Client: The target is gluconokinase from Ralstonia, with this sequence: MQIHKVMVMGVAGCGKSTLAARLATALDAEWIEADDHTIDAGTALAAAPGNAVLACPALKRSDREQLRTAVPQLRIVYVDITLSDAIARGSARGRHLFAPSRVLSQFAILETPAGEPGVLQIPADQPVDTQVRQVLRWITEDTTRQDNDATQSEPV

The starting minibinder is: QSPRELLKENPELFIRRVLRVLISSLRNLLERRERGEDPEKIKAYIRIVKEVIEEVAEMLEEYIRENQ

This is the structural model for those sequences.
Amino acid sequence: MQIHKVMVMGVAGCGKSTLAARLATALDAEWIEADDHTIDAGTALAAAPGNAVLACPALKRSDREQLRTAVPQLRIVYVDITLSDAIARGSARGRHLFAPSRVLSQFAILETPAGEPGVLQIPADQPVDTQVRQVLRWITEDTTRQDNDATQSEPV
Amino acid sequence: QSPRELLKENPELFIRRVLRVLISSLRNLLERRERGEDPEKIKAYIRIVKEVIEEVAEMLEEYIRENQ
């Protein structure tokens, strides 16, 4: 049985908590929320006895490296959203949680995870069901190598 | 970290990252227009980008004033 440790990352307004909750249901996983305390989040993710899904901004590469140290098998889902879409989502809901300066600061801090190991980048503007299917397919697509490892051997 | 804190700590890094975000956003809007997205939606997004530019300008004025 393969245990999955997944982080959903991105800026405020990208939908990471919604996707993480849906992935946790799909994987029968513990759902963990963290703001920016990546050492504590990595410890919680590593300590979970089964599948676990973490929602965390994880905007800096150094934060992601700390998480990878704690959880070497970590799978990272980066939910990609533009600045204008992130701000528009806050405004369209009639909520004022995300002033433009606050959203801008997260984009200014963001070091996109392009080229990092174990990263799936998905668009924020896809329906969440589509996002879930993409993540699940990605996790299971790596099973060709893991199928050989996880399959009981048949010598003949 | 707030945008004002980043500006204080490293003004050049702040400016570079803001410009990168703005350029990326404007490129995305041009691509969406070429794909045939609703022009009224594109106009609304351009207005959002303008508001961000205005807010950045205000932060820079404040920074300059604080460092006189």

Consultant: All the structures and binding outcomes here are computed predictions, not measurements.

Client: What does Arg17→Thr/Ser25→Asp do for the binder?

Consultant: Predicted affinity increases, and this design becomes the template for further mutations. The starting binder has no reliable placement on the target, so there are no old contacts to compare. Now Thr17, in the binder's second helix, rests against target Ala108. Further along that helix, Asp25 touches target Ser84 and hydrogen bonds to both its backbone and its side chain. A short carboxylate is well suited to such a pair of donors, though either mutation could be responsible for the gain.

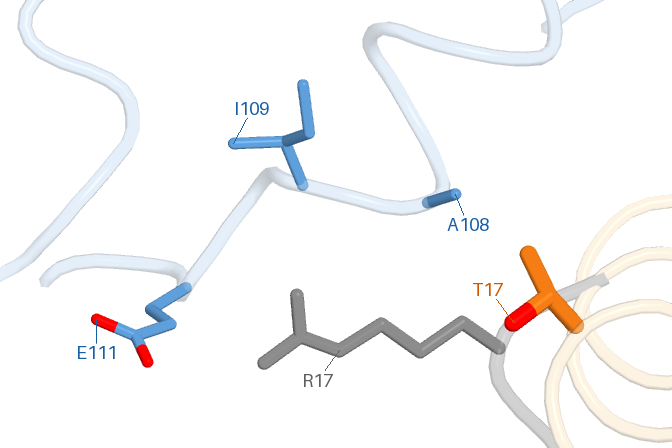
Arg17→Thr beside target Ala108, Ile109 and Glu111, with the old side chain gray, the new one orange and target residues blue. Here and below, any dashes link polar atoms that lie close in one sampled model; the text follows the consensus of the predictions, so the two can differ.

Client: And Tyr45→Arg/Val52→Ala, in the third helix?

Consultant: The modelled interaction gets much stronger, so both mutations join the template. Tyr45 lies against target Ser84, Asp85 and Ala88, with a hydrogen bond to Asp85. Arginine keeps the Ser84 and Ala88 contacts and forms a salt bridge with Asp85. Ala52 only grazes target Leu83, where valine packs against it.

Elsewhere, binder Leu6 gains target Ser105 and Ile109, and binder Phe14 gains Ala108, while the losses include binder Arg32's salt bridge to Asp85. The new charge pair and the smaller side chain may together seat the helices better.

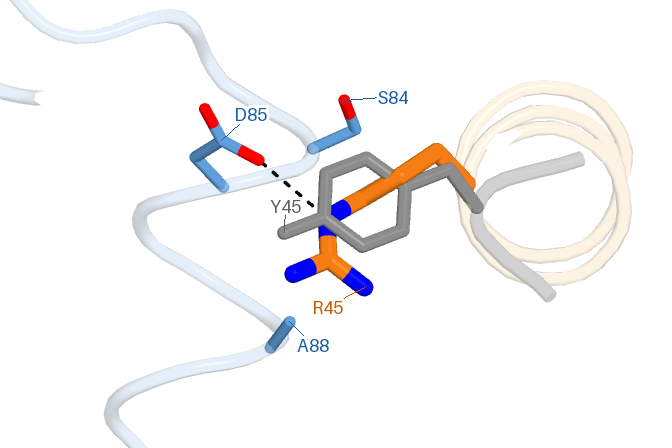
Tyr45→Arg with target Ser84, Asp85 and Ala88.

Client: How does Asp25→Arg/Asn28→Thr fare?

Consultant: Predicted affinity decreases sharply, and the binder has no dependable pose. In the template, Asn28 makes no lasting target contact, whereas Asp25 hydrogen bonds to target Ser84. That makes Arg25 the likelier cause, since it puts a long, positive donor in place of a short acceptor.

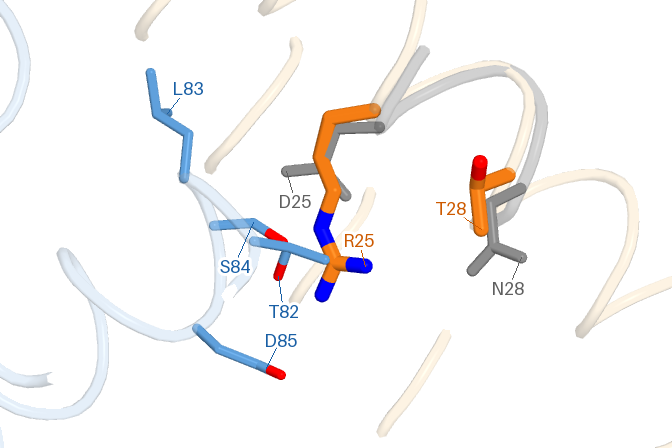
Asp25→Arg/Asn28→Thr laid onto the template's pose, near target Thr82, Leu83, Ser84 and Asp85.

Client: What about Val18→Ala/Asp25→Phe?

Consultant: This gives a much weaker modelled interaction, with no convincing placement. Binder Val18 normally touches target Leu104 and Ala108, and alanine offers them less surface. Phenylalanine's ring cannot reproduce Asp25's hydrogen bonds to target Ser84. The pair alone doesn't show how the cost divides.

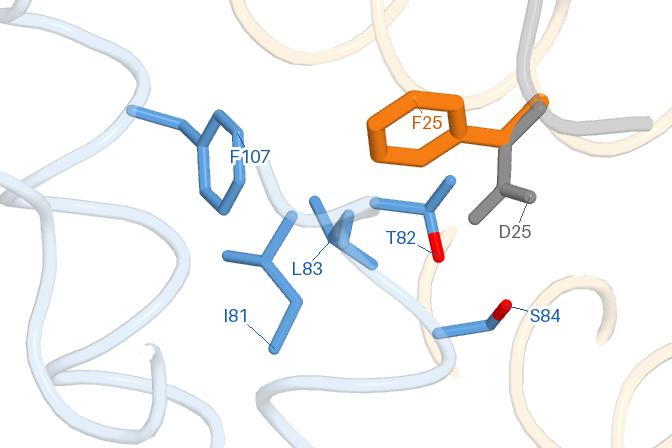
Asp25→Phe on the template's pose, with target Thr82, Leu83, Ser84 and Phe107.

Client: What comes of Leu22→Glu/Arg45→Trp?

Consultant: A large decrease in predicted affinity, and the binder's position becomes uncertain. Leu22, in the second helix, makes a hydrophobic contact with target Leu83, where a carboxylate would probably be poorly solvated. Tryptophan also removes the positive charge that pairs with target Asp85, so both mutations are plausible causes.

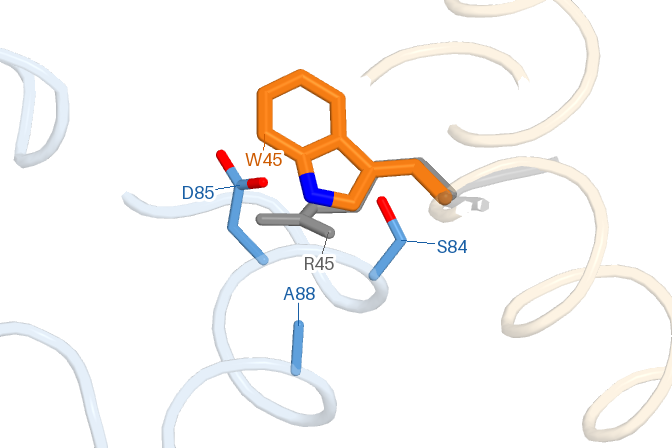
Arg45→Trp overlaid on the template's pose, beside target Ser84, Asp85 and Ala88.

Client: Suppose the mutations are Thr17→Val/Ile48→Gln.

Consultant: The modelled interaction gets far weaker, and no clear binding mode emerges. Valine is about the size of Thr17, so it could presumably still meet target Ala108, although it lacks the hydroxyl. Binder Ile48 sits against target Ser84, Ile87 and Ala88. Placing a flexible, polar glutamine on that largely nonpolar patch seems the more disruptive change.

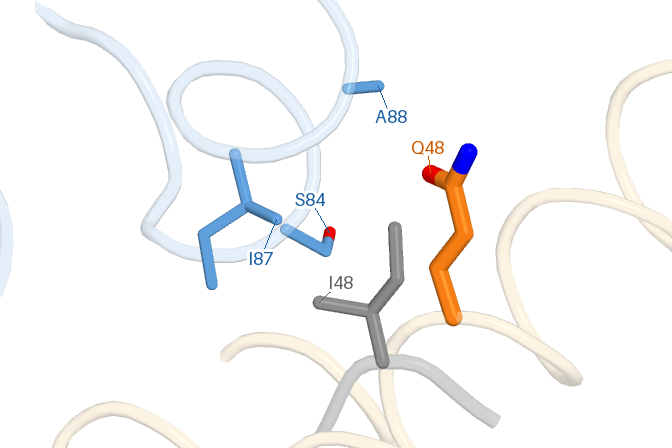
Ile48→Gln with target Ser84, Ile87 and Ala88.

Client: What happens with Leu22→Lys/Ala52→Ile?

Consultant: Predicted affinity decreases steeply, leaving no trustworthy pose. Both binder positions face target Leu83, with Leu22 in real contact and Ala52 just reaching it. Lysine would bring a charge to this greasy spot, and isoleucine may crowd it.

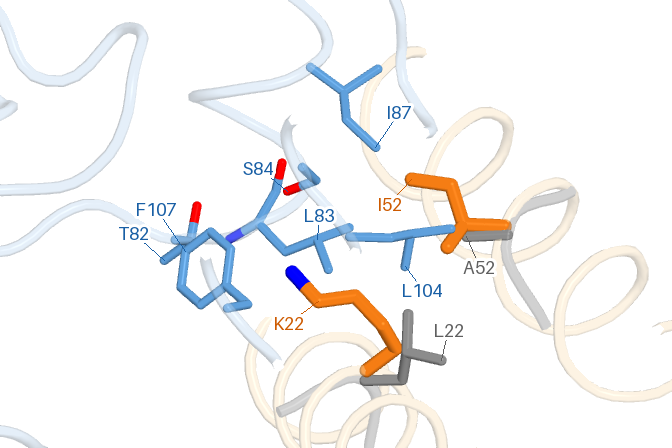
Leu22→Lys/Ala52→Ile on the template's pose, near target Leu83, Ile87, Leu104 and Phe107.

Client: And Asp25→Pro/Val49→Tyr?

Consultant: Here the modelled interaction is much weaker, and the pose shifts. Val49 only brushes target Ser84, while tyrosine lies against Leu83 and Ser84 and hydrogen bonds to the serine. Pro25, however, loses the aspartate's hydrogen bonds, and proline can distort a helix. The binder picks up contacts with target Leu104 and Phe107, but its Leu6 leaves Ser105 and Ile109, and its Phe14 leaves Ala108. The gains apparently fail to make up for the losses.

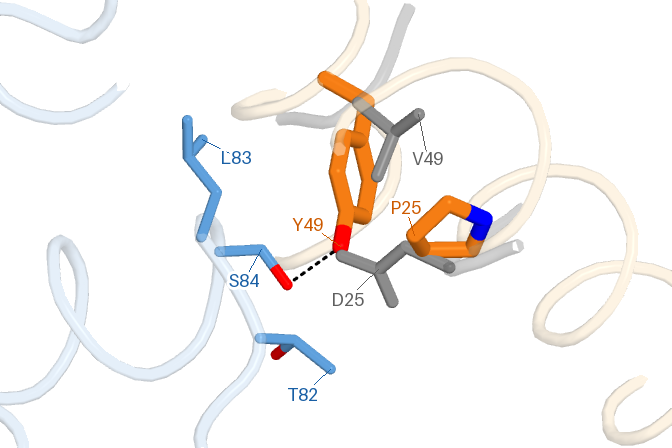
Asp25→Pro/Val49→Tyr beside target Thr82, Leu83 and Ser84.

Client: How does Ser2→Thr/Arg45→Lys compare with the template?

Consultant: Its predicted affinity decreases. Ser2, in the binder's opening loop, skims target Ser105, and Thr2 has no stable contact here. Lysine keeps the salt bridge to target Asp85 and the contact with Ser84, but loses Ala88. Binder Val18 also loses target Ala108, although binder Arg32 regains its bridge to Asp85. Charge may be only part of the job at position 45, with arginine's broad, flat end adding useful packing.

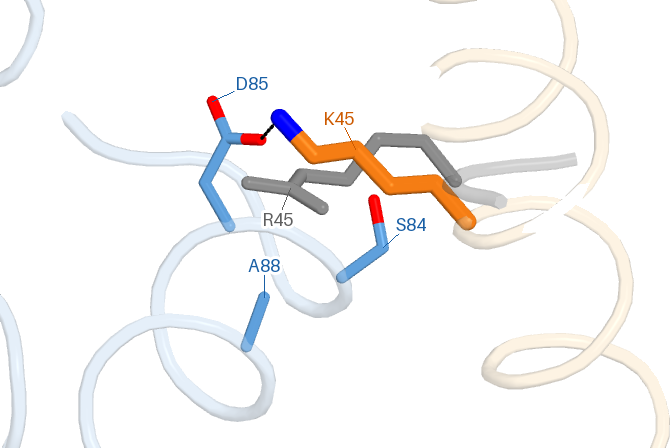
Arg45→Lys with target Ser84, Asp85 and Ala88.

Client: What is the effect of Ser2→Glu/Ile48→Phe?

Consultant: The modelled interaction gets weaker, even though Glu2 forms a new salt bridge with target Arg102. Phe48 retains target Ile87 and Ala88 but loses Ser84. Some contacts appear elsewhere, yet binder Val18 parts from target Ala108 and binder Leu22 from Leu83. The larger ring may disturb the fit of the neighboring hydrophobic residues.

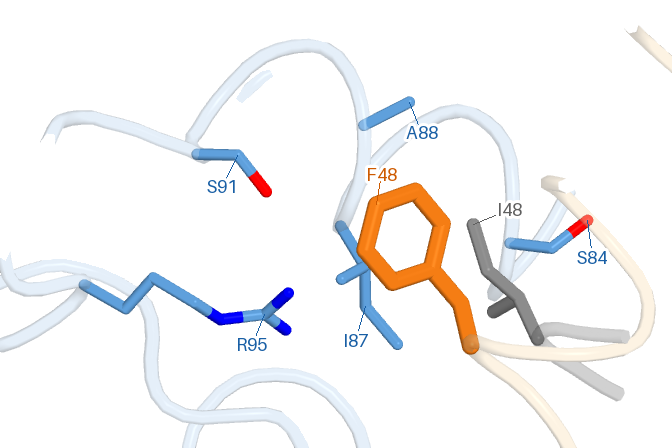
Ile48→Phe among target Ser84, Ile87, Ala88, Ser91 and Arg95.

Client: What about Ile42→Val/Arg45→Gln?

Consultant: Predicted affinity decreases greatly. Binder position 42 has no persistent target contact with either side chain. Gln45 still touches target Ser84, but the Asp85 salt bridge and the Ala88 contact are gone. This suggests that a neutral polar residue is a poor substitute for arginine, although an indirect effect of Val42 can't be excluded.

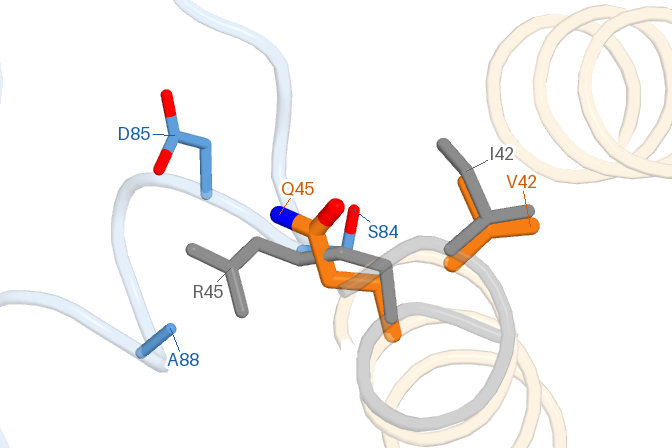
Ile42→Val/Arg45→Gln with target Ser84, Asp85 and Ala88.

Client: And if the design carries Val21→Ile/Ile42→Thr?

Consultant: Then the modelled interaction is weaker. Ile21 meets target Leu83 and Phe107 just as valine does, Thr42 stays out of steady contact, and binder Glu55 gains a contact with target Pro100. The contacts don't explain this result.

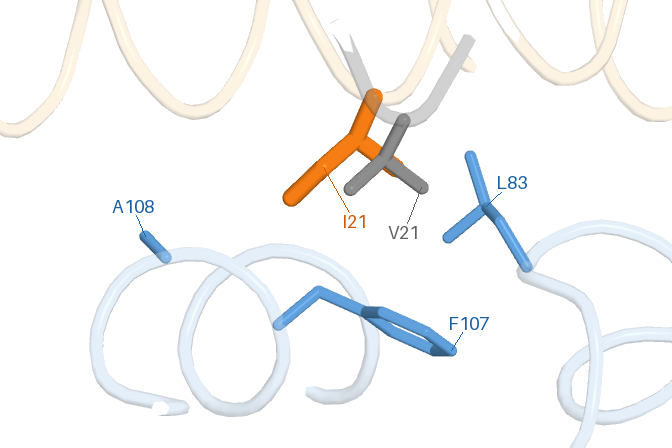
Val21→Ile beside target Leu83, Phe107 and Ala108.

Client: Where does Phe14→Tyr/Arg45→Trp lead?

Consultant: To a far weaker modelled interaction, without a reliable pose. Tyrosine adds a hydroxyl to the binder ring that rests on target Ala108, and tryptophan cannot form the salt bridge to target Asp85. Both designs containing Trp45 lose their placement, which casts suspicion on it, though each has another mutation too.

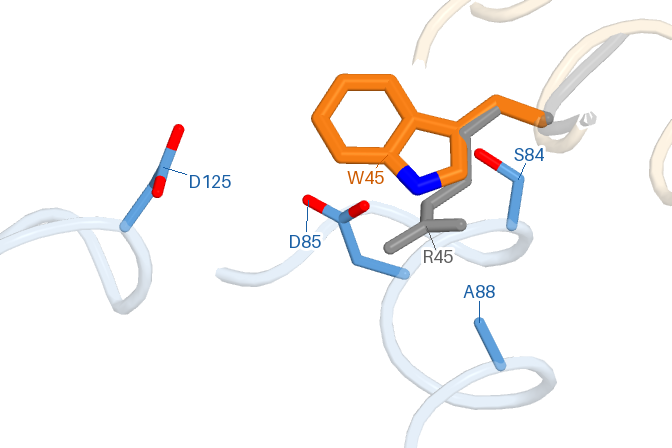
Arg45→Trp laid onto the template's pose, with target Ser84, Asp85, Ala88 and Asp125.

Client: How about Val18→Ala/Val49→Ala?

Consultant: Predicted affinity stays about the same, and the template keeps both valines. Ala18 holds on to target Leu104 but not Ala108, and Ala49 gives up a marginal touch on Ser84. The pose shifts, so that binder Pro3, Thr17 and Val21 gain target Arg102, Phe107 and Leu104 respectively, while binder Gln1, Leu6 and Phe14 lose contacts. These exchanges seem to balance. Since Ala18 is tolerated here, Phe25 looks like the main problem in the earlier Val18→Ala/Asp25→Phe design.

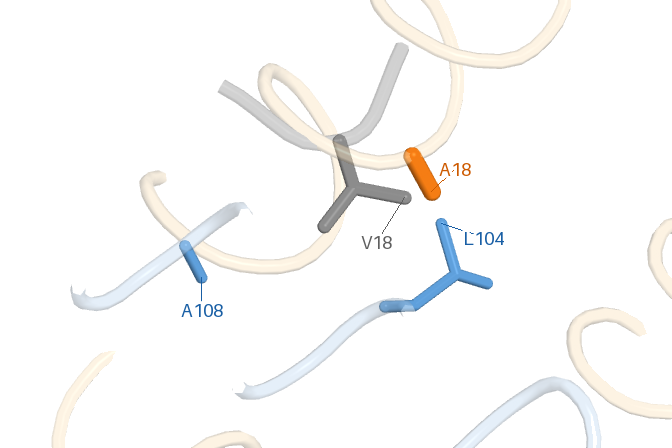
Val18→Ala with target Leu104 and Ala108.

Client: What does Asp25→Ala/Arg45→Asp do?

Consultant: It makes the modelled interaction much weaker, and the binder adopts a different pose. Ala25 now lies against target Ala108, while Asp45 touches target Thr82 and Leu83 and hydrogen bonds to the Leu83 backbone. In the old arrangement, alanine's side chain could not bond to target Ser84, and Asp45 would face the like charge of target Asp85, which may be why the binder moves.

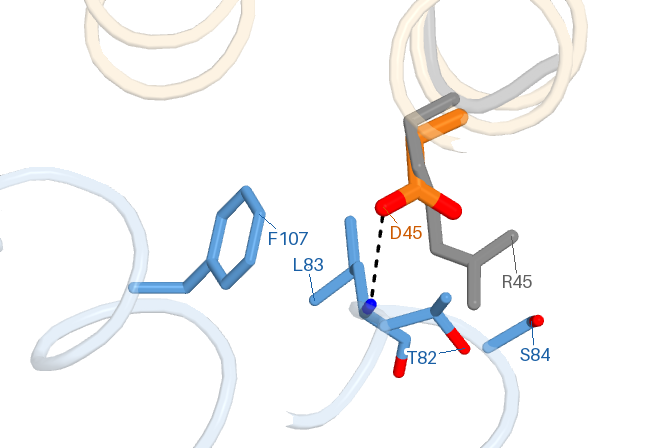
Arg45→Asp with the old binder laid onto the new pose, near target Thr82, Leu83, Ser84 and Phe107.

Client: And Val21→Ala/Leu22→Tyr?

Consultant: There is a large decrease in predicted affinity, and no well-defined complex. In the template, these neighbors both cover target Leu83, and Val21 also reaches Phe107. Shrinking one could leave a gap, while enlarging the other could cause a clash.

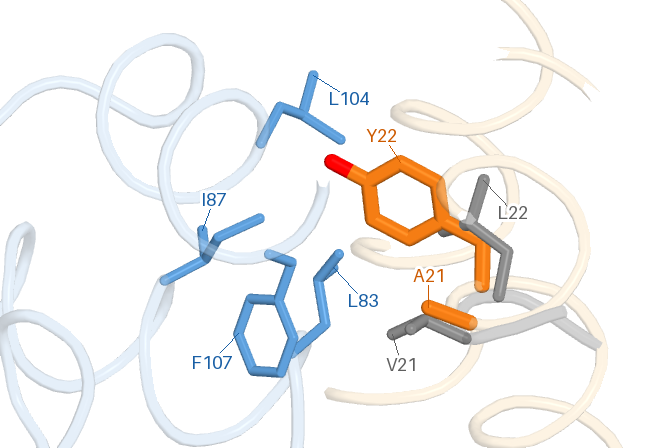
Val21→Ala/Leu22→Tyr on the template's pose, beside target Leu83, Ile87, Leu104 and Phe107.

Client: How does Leu6→Tyr/Asp25→Trp turn out?

Consultant: The modelled interaction gets far weaker, and the binder can't be placed with any certainty. Leu6, in its first helix, normally nestles against target Ser105 and Ile109, where tyrosine may fit less well. Tryptophan replaces the small acceptor at target Ser84 with a bulky ring, probably sacrificing those hydrogen bonds.

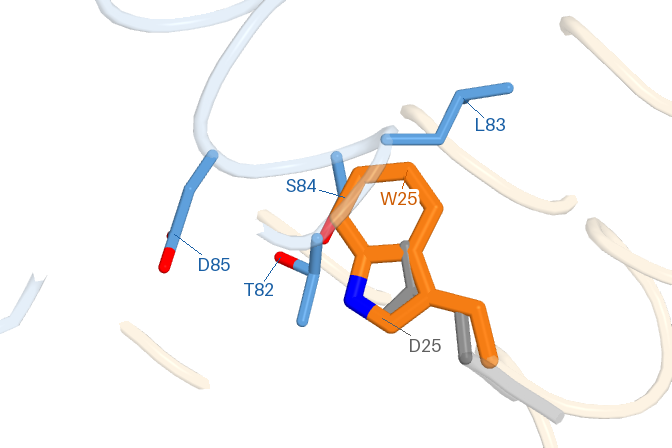
Asp25→Trp overlaid on the template's pose, with target Thr82, Leu83, Ser84 and Asp85.

Client: What happens with Ser2→Thr/Leu13→Arg?

Consultant: Predicted affinity increases, and this design becomes the template. Thr2 only skims target Ser105, as serine does. Leu13, in the second helix, has no lasting target contact, but arginine hydrogen bonds to the backbone of target Ala108 and Ile109. These residues end a helix, where carbonyl oxygens are often free to accept hydrogen bonds and a positive charge is favorable. Arg13 is therefore the likelier source of the gain, though it never appears without Thr2.

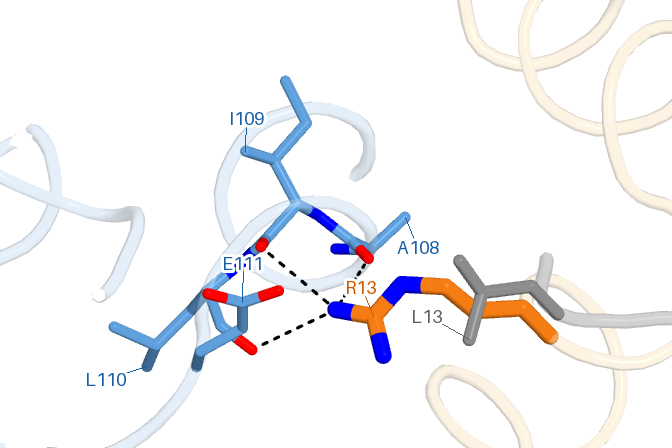
Leu13→Arg with target Ala108, Ile109, Leu110 and Glu111.

Client: And Asp25→Ile/Val56→Ser on that template?

Consultant: The modelled interaction becomes much weaker, with no credible pose. In this template, Asp25 touches target Thr82 as well as bonding to Ser84, and binder Val56 lies against target Leu104. The mutations put a nonpolar group at a polar site and a polar group at a nonpolar one, so either could hurt.

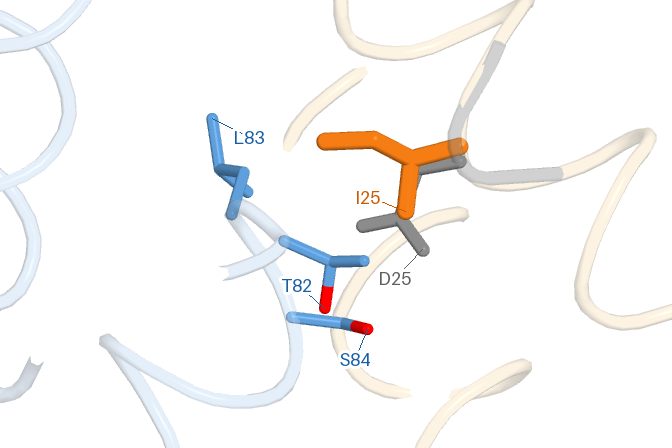
Asp25→Ile on the template's pose, beside target Thr82, Leu83 and Ser84.

Client: Which design is best overall?

Consultant: The one carrying Ser2→Thr/Leu13→Arg/Arg17→Thr/Ser25→Asp/Tyr45→Arg/Val52→Ala. Its predicted affinity is far higher than the starting binder's, and its interface is modelled with confidence.

Its sequence is: QTPRELLKENPERFIRTVLRVLISDLRNLLERRERGEDPEKIKARIRIVKEAIEEVAEMLEEYIRENQ

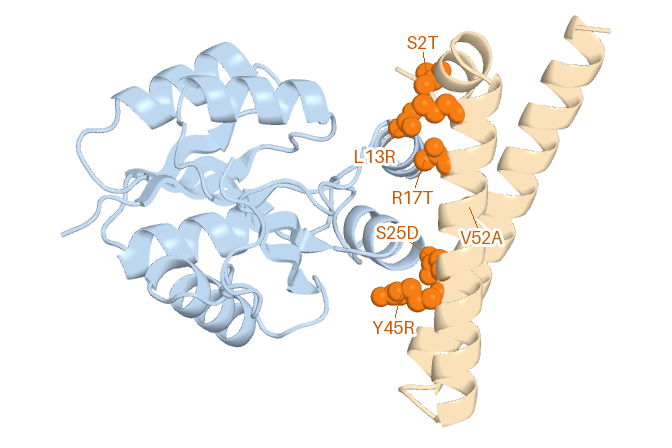
The whole final complex, with the target pale blue, the binder pale orange and side chains that differ from the start as orange spheres.

Client: So what does this target want from a binder?

Consultant: The predictions favor a closely fitted hydrophobic center with polar anchors around it. One anchor is binder Asp25, a short acceptor for target Ser84. Another is binder Arg45, which pairs with target Asp85 while touching Ala88. The third is binder Arg13, a long donor that reaches the backbone of target Ala108 and Ile109.

Between them, medium-sized nonpolar side chains are preferred: binder Val21 and Leu22 on target Leu83, Ile48 on target Ile87 and Ala88, and Val56 on target Leu104. Binder Leu6, Phe14, Thr17 and Val18 cover the target helix around Ala108. Alanine is tolerated at binder positions 18 and 49 together, and seems to suit position 52.

The predictions argue against replacing Asp25, since every design that does so fares far worse, and against losing the positive charge at position 45, where even the lysine design falls short. They also disfavor charged residues at position 22, glutamine at 48, and aromatic rings at either. Because the mutations come in pairs, these preferences are inferences, best supported at binder positions 25 and 45.